# An antibody Fv against NAD(P)H-dependent oxidoreductase subunit E

The binder covered parts of two helices and an adjoining loop on NAD(P)H-dependent oxidoreductase subunit E from Oscillospiraceae, a surface that mixes hydrophobic and charged side chains. Every structure and binding effect described here was computed, not measured.

Target sequence, possibly a single domain: MKRLDVNVCVCTQCVMNGALEIAESVKSLQKLKNQLRFDTSVRVNATEKLCDGTCKDASPLVVVDGEPIEKATSDAVMAKIISKIAKG

Starting Fv: VH: QVQLVESGPEMRKPGESLKISCKTSGYSFTSSGIAWVRQLPGKGLQWMGIIYPEDGETRYHPSVQGHVTMSTDSSLTTAYLQWSSLKASDTGIYYCARTKVFIPDISLIQSWGQGTLVTVSS VL: DIQLTQSPDSLAVSLGERATINCKSSQSLYHDLFKVHLLAWYQHKSGQPPKLLFFWGKDRFSGVSDRFSGSGSGTDFTLTIDNLQAEDVALYYCQHLMGLPHNFGQGTKLEIK

Folding the sequences together gives this model.
Amino acid sequence: MKRLDVNVCVCTQCVMNGALEIAESVKSLQKLKNQLRFDTSVRVNATEKLCDGTCKDASPLVVVDGEPIEKATSDAVMAKIISKIAKG
Amino acid sequence: QVQLVESGPEMRKPGESLKISCKTSGYSFTSSGIAWVRQLPGKGLQWMGIIYPEDGETRYHPSVQGHVTMSTDSSLTTAYLQWSSLKASDTGIYYCARTKVFIPDISLIQSWGQGTLVTVSS
Amino acid sequence: DIQLTQSPDSLAVSLGERATINCKSSQSLYHDLFKVHLLAWYQHKSGQPPKLLFFWGKDRFSGVSDRFSGSGSGTDFTLTIDNLQAEDVALYYCQHLMGLPHNFGQGTKLEIK
């Protein structure tokens, strides 16, 4: 079983710009486990280690399997996850 | 590396039965779906259906529903396509394909067998 | 059933030039949950099995040349081949993955002018 890590920045600026809503949207894949047949486990990690608290123009910052998404949206993050699963 | 090796060319007459095979290797057989795609003379690619080796569930294109049967043998990591009664219009090349499955209705073909020529004529 | 119509049915393009192949779906291929377009492109060379080129409309599969690109959204999708080379002579197919059956387009034949 492959593991795909989604690291969501939870510094103050990113939280104020919707980071927690992004994390919840990704977690919705975990709730559909009985319907999904792909063998990749999607793991959501909340972390302040993605930036030193100065995300500014990059906020909200999300890293999907090592690839950063700046000014992230739930849609962009989901699409990237599905693309990475299809490649892996 | 992923490989799908199909059985060799077949010649039959209308009304005869046939079972062709698709031997797989290089991946977990039950973690993927196997699609069958055919190309009839002068035509493009036609998706025929998919089988999920994990539980044996099958989905057929309406144009072949009831005419062909898909099956698998997990101990041999092999998929099969069979006809109980061939028609001349079945003449064509038949590909098996490994799919990445997301949900039963969404599966992406990523690897193909070399194709099996099936010739059906009087 | 969702139908895919490719255009043109065939085209001839000079070496080094750009080839453009279009695929139009009878319905939107956007998946609201996965946030991707459920459209794939294949290359089928004579005497070989088909080869996956692009998926989700615009995502390149492993080992596919940078000369190829996929684009489009909704119902309209495009495969573009830049700097055309002799080995690109093939049939090209789109396929949708939005519900069963997973129909292919009718194919587009690409030749060297």

Numbering runs sequentially along each chain. Binder residues are marked VH or VL, and unmarked residues belong to the target. At the start, VH surrounded the loop at R37 and reached I85 and A86, while VL covered L32, L36 and the helix from D75 to K87.

## Trial 1: VH P104->D

VH P104, in CDR-H3, rested against R37. Replacing it with aspartate left predicted binding about level, and the starting Fv remained the working design. The aspartate found no steady partner despite the nearby arginine, and VH F102 lost its backbone hydrogen bond to R37.

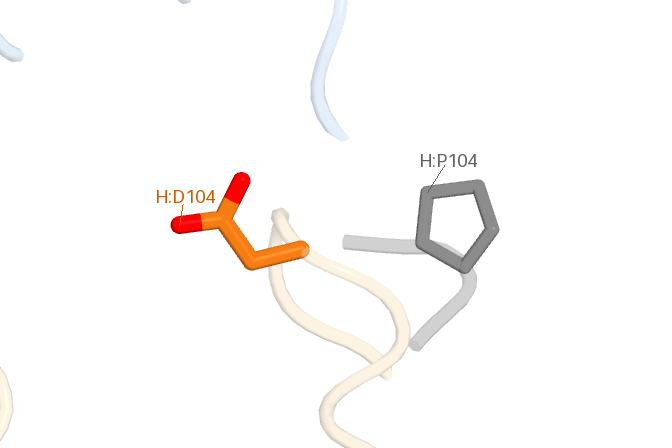
VH P104->D, with the old binder laid onto the new pose and no target residue near enough to draw; close-ups show old side chains gray, new ones orange and target residues blue. These views use one predicted model apiece and draw its polar contacts as dashes; a bond that most other predictions lack is treated as absent in the text.

## Trial 2: VH D55->E + VH F102->M

VH D55 formed a salt bridge with R37, while VH F102 bonded to that residue's backbone and lay against F38, I85 and A86. The variant was a far poorer predicted binder and had no reliable pose. A longer acid may have misplaced the charge, or methionine may have filled the aromatic ring's site badly.

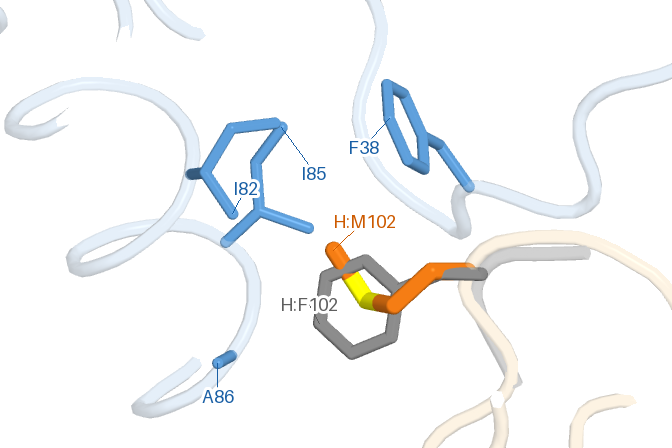
VH F102->M with target F38, I82, I85 and A86.

## Trial 3: VH I103->M + VH P104->D

VH I103 touched L36, and VH P104 touched R37. This pair came out far ahead in the prediction and became the working design. Methionine reached Q35 as well as L36, and the aspartate formed a salt bridge with R37, which lost its bridges to VH D55 and VH E57. Since the aspartate alone had been neutral, the gain needed methionine, whose flexible chain perhaps also let its neighbor meet the arginine.

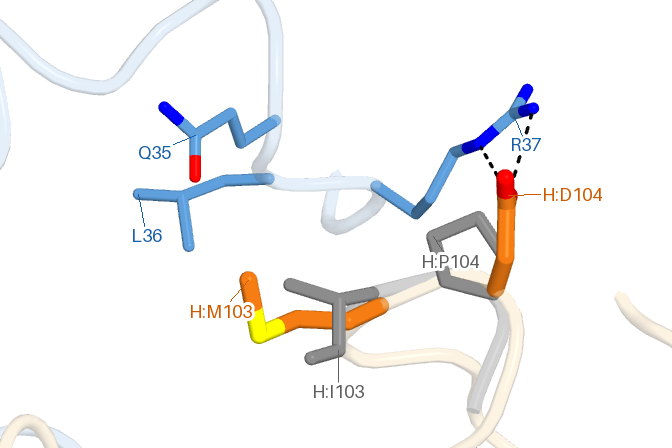
VH I103->M + VH P104->D with target Q35, L36 and R37.

## Trial 4: VL F34->R + VL K35->H

In CDR-L1, VL F34 lay against L36 and I82, while VL K35 touched M78 and paired with D75. The edits were expected to hurt badly and were dropped. The variant could not be placed with confidence. Arginine probably suited the hydrophobic patch poorly, although the loss of the lysine may have contributed.

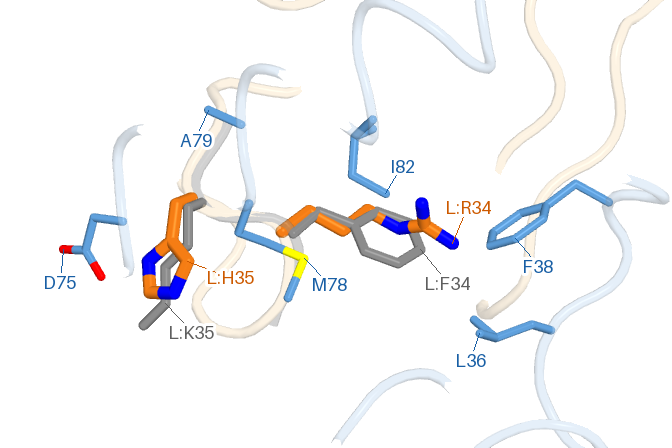
VL F34->R + VL K35->H, laid onto the earlier design's pose, with target L36, F38, D75, M78, A79 and I82.

## Trial 5: VH E54->R + VL F61->W

VH E54 only grazed R37, and VL F61 had no lasting target contact. The variant was a better predicted binder, and both edits were carried forward. Tryptophan leaned against K87, while the arginine had no steady partner in this model. The larger ring plausibly covered the lysine's aliphatic stem, but neither edit was tested alone.

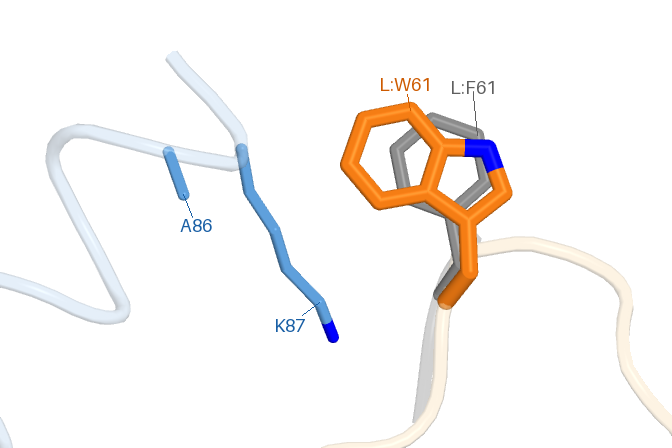
VL F61->W with target A86 and K87.

## Trial 6: VL K35->T

VL K35 contacted M78 and made a salt bridge with D75. Threonine made little difference to predicted binding, so lysine stayed. The new residue still touched D75 and M78, and it hydrogen-bonded to the backbone of D75 and A79. Those bonds may have compensated for the lost charge pair.

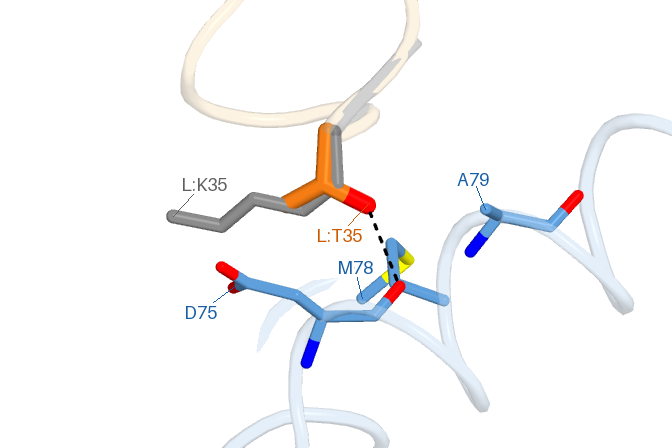
VL K35->T with target D75, M78 and A79.

## Trial 7: VH E57->L

VH E57, in CDR-H2, no longer had a stable target contact. With leucine there, the prediction was essentially unchanged, and the edit was not kept. Leucine brushed R37, while VH Y52 and VH D55 regained their contacts with it. The position seemed too peripheral to matter much.

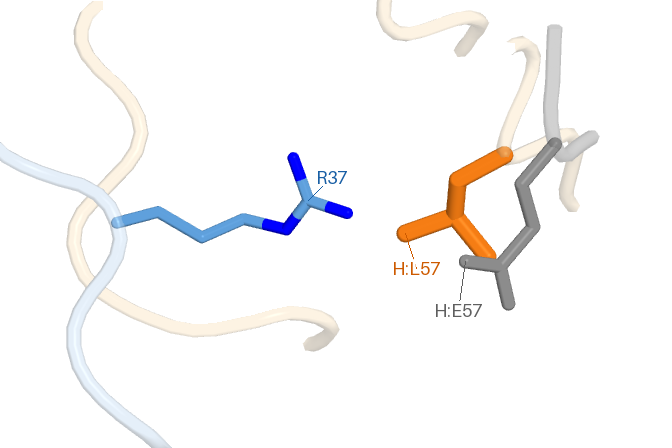
VH E57->L with target R37.

## Trial 8: VH V101->P

VH V101 sat against R37 in CDR-H3. Proline was expected to help, and it entered the working design. It kept that contact, while VH Y52 settled against R37, VH D55 formed a salt bridge with it, and VL V36 met I82. Similar contacts with R37 had brought no gain in trial 7, so the benefit may have come from proline stiffening the loop.

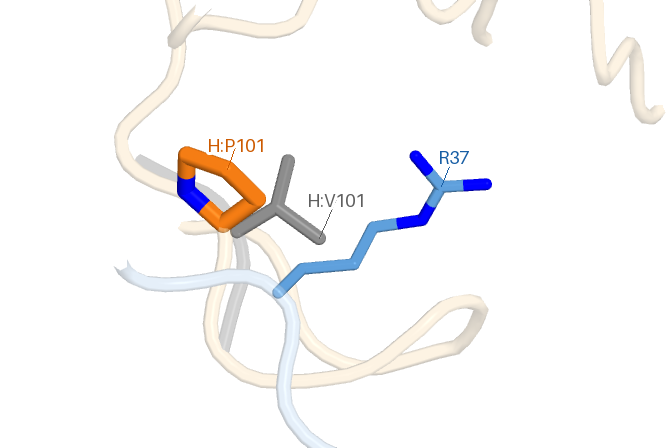
VH V101->P with target R37.

## Trial 9: VL F34->W + VL W61->D

VL F34 touched L36 and I82, and VL W61 covered K87. The variant fell far behind in the prediction and was set aside. The new tryptophan reached L29, F38, M78, I81 and I82 but left L36. The aspartate found no partner, and VL R60 lost its backbone hydrogen bond to K87. Wider contact was not enough, perhaps because the bulky ring shifted the interface or because K87 was uncovered.

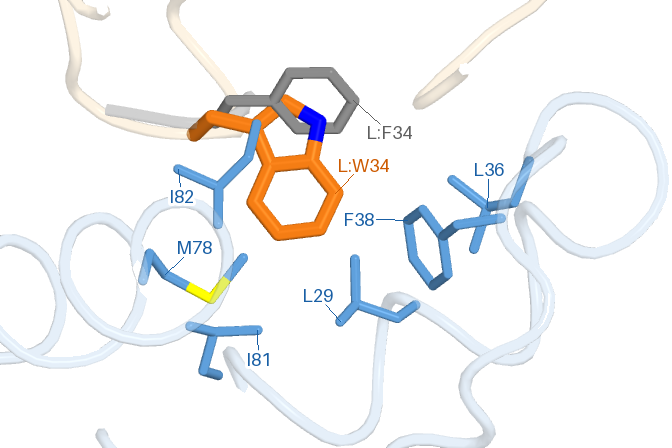
VL F34->W with target L29, L36, F38, M78, I81 and I82.

## Trial 10: VL F34->N

This edit changed only the phenylalanine lying against L36 and I82. The result was a much poorer predicted binder, with no trustworthy pose, and phenylalanine was retained. A small polar amide probably could not cover this hydrophobic patch. Taken with the arginine and tryptophan variants, this suggested that both size and nonpolar character mattered.

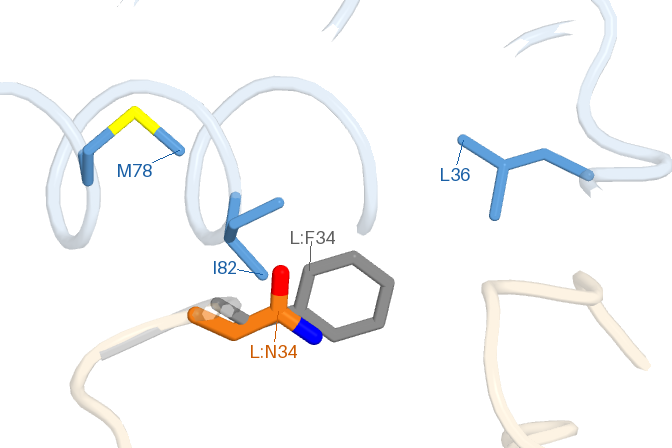
VL F34->N with target L36, M78 and I82.

## Trial 11: VL V36->M

VL V36 fitted against A79 and I82. Methionine came out far behind in the prediction, so valine stayed. It touched the same residues, and the contacts alone did not explain the loss. A longer side chain may have been hard to accommodate so close to the helix.

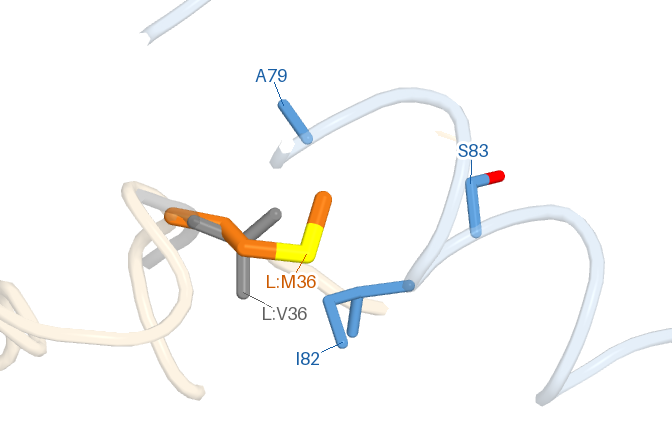
VL V36->M with target A79, I82 and S83.

## Trial 12: VH P101->I + VH M103->N

VH P101 touched R37, and VH M103 lay along Q35 and L36. These replacements were expected to hurt greatly and were discarded. Isoleucine still met R37, but asparagine left L36 and only skimmed Q35 and R37. VH K100 gained a salt bridge to D39, while VH R54 lost the one it had by then formed there, and VH D55 lost its bridge to R37. Reduced hydrophobic cover or a looser loop could have been responsible.

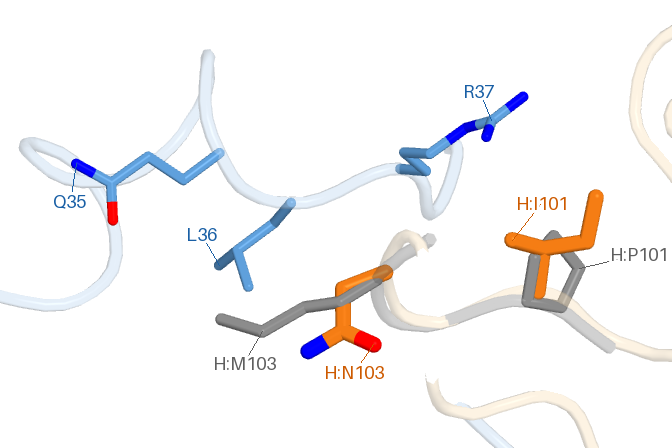
VH P101->I + VH M103->N with target Q35, L36 and R37.

## Trial 13: VL V36->W + VL W56->V

VL V36 contacted A79 and I82, while VL W56, in CDR-L2, spanned I82, S83 and A86. Swapping them produced a far poorer predicted binder, which was not kept. Its pose was uncertain. The swap may have crowded the valine's site, as methionine perhaps had, while leaving the tryptophan's site underfilled.

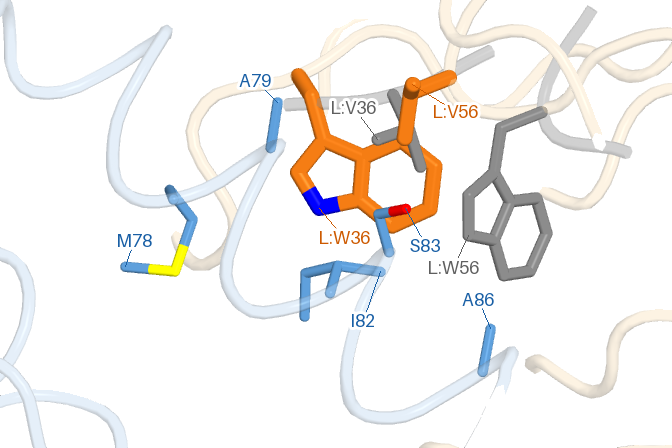
VL V36->W + VL W56->V with target M78, A79, I82, S83 and A86.

## Trial 14: VH K100->Y

VH K100 touched I85 and hydrogen-bonded to the backbone of G88, close to the like charge of K2. Tyrosine finished far behind in the prediction, and lysine remained. The ring met F38 and I85 and hydrogen-bonded to T40, but the G88 bond disappeared and VH M103 lost L36. Those losses apparently outweighed any relief from charge repulsion.

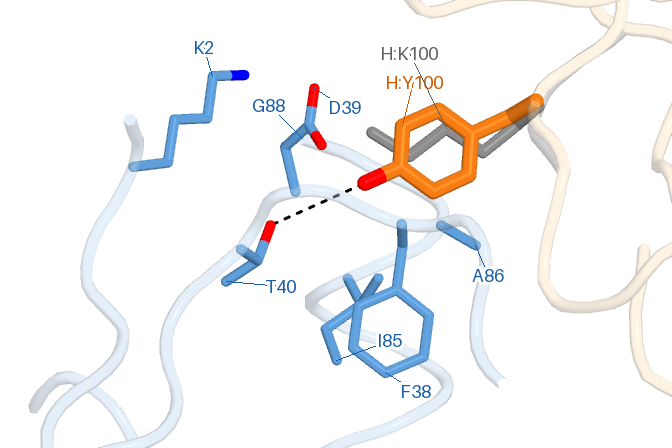
VH K100->Y with target K2, F38, D39, T40, I85, A86 and G88.

## Trial 15: VH R54->G + VL F55->W

VH R54 paired with D39, and the framework residue VL F55 lay against S83, A86 and K87. The edits were expected to hurt severely and were not adopted. No dependable pose emerged. Glycine could not supply the salt bridge, and tryptophan may have crowded the helix, but their effects could not be separated.

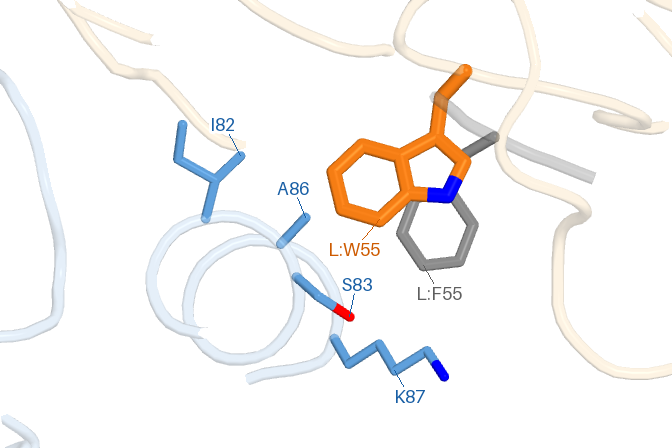
VL F55->W with target I82, S83, A86 and K87.

## What the target wants from a binder

The best design came from trial 8 and carried VH E54->R + VH V101->P + VH I103->M + VH P104->D + VL F61->W. It was a far better predicted binder than the starting Fv, with a confidently modelled interface.

Final sequence: VH: QVQLVESGPEMRKPGESLKISCKTSGYSFTSSGIAWVRQLPGKGLQWMGIIYPRDGETRYHPSVQGHVTMSTDSSLTTAYLQWSSLKASDTGIYYCARTKPFMDDISLIQSWGQGTLVTVSS VL: DIQLTQSPDSLAVSLGERATINCKSSQSLYHDLFKVHLLAWYQHKSGQPPKLLFFWGKDRWSGVSDRFSGSGSGTDFTLTIDNLQAEDVALYYCQHLMGLPHNFGQGTKLEIK

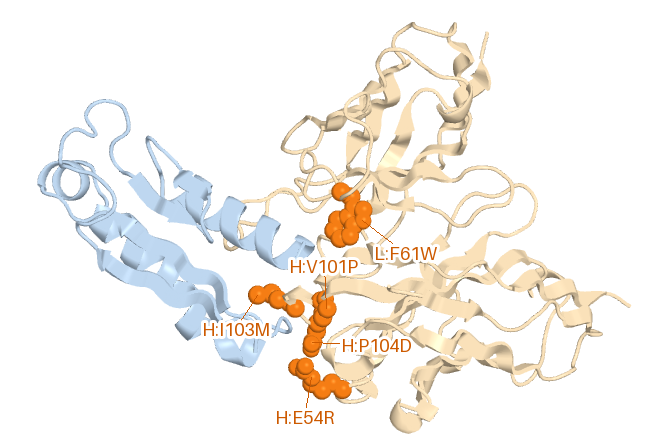
The whole final complex, with the target pale blue, the binder pale orange and side chains that differ from the start as orange spheres.

Around the target's loop, the predictions favored surrounding R37 with acids at VH 55 and VH 104, tyrosine at VH 52 and proline at VH 101. They also favored methionine at VH 103 over Q35 and L36, and arginine at VH 54 facing D39. VH F102 linked the loop to the helix, and lysine was preferred to tyrosine at VH 100.

Along the helices, the predictions favored phenylalanine at VL 34 for L36 and I82, and compact valine at VL 36 for A79 and I82. Aromatic VL F55, VL W56 and VL W61 covered the helix end from I82 to K87. VH 57 tolerated leucine, and VL 35 tolerated threonine.

The predictions argued against polar residues over the hydrophobic patch and extra bulk against the helix, even when a larger side chain touched more of the target.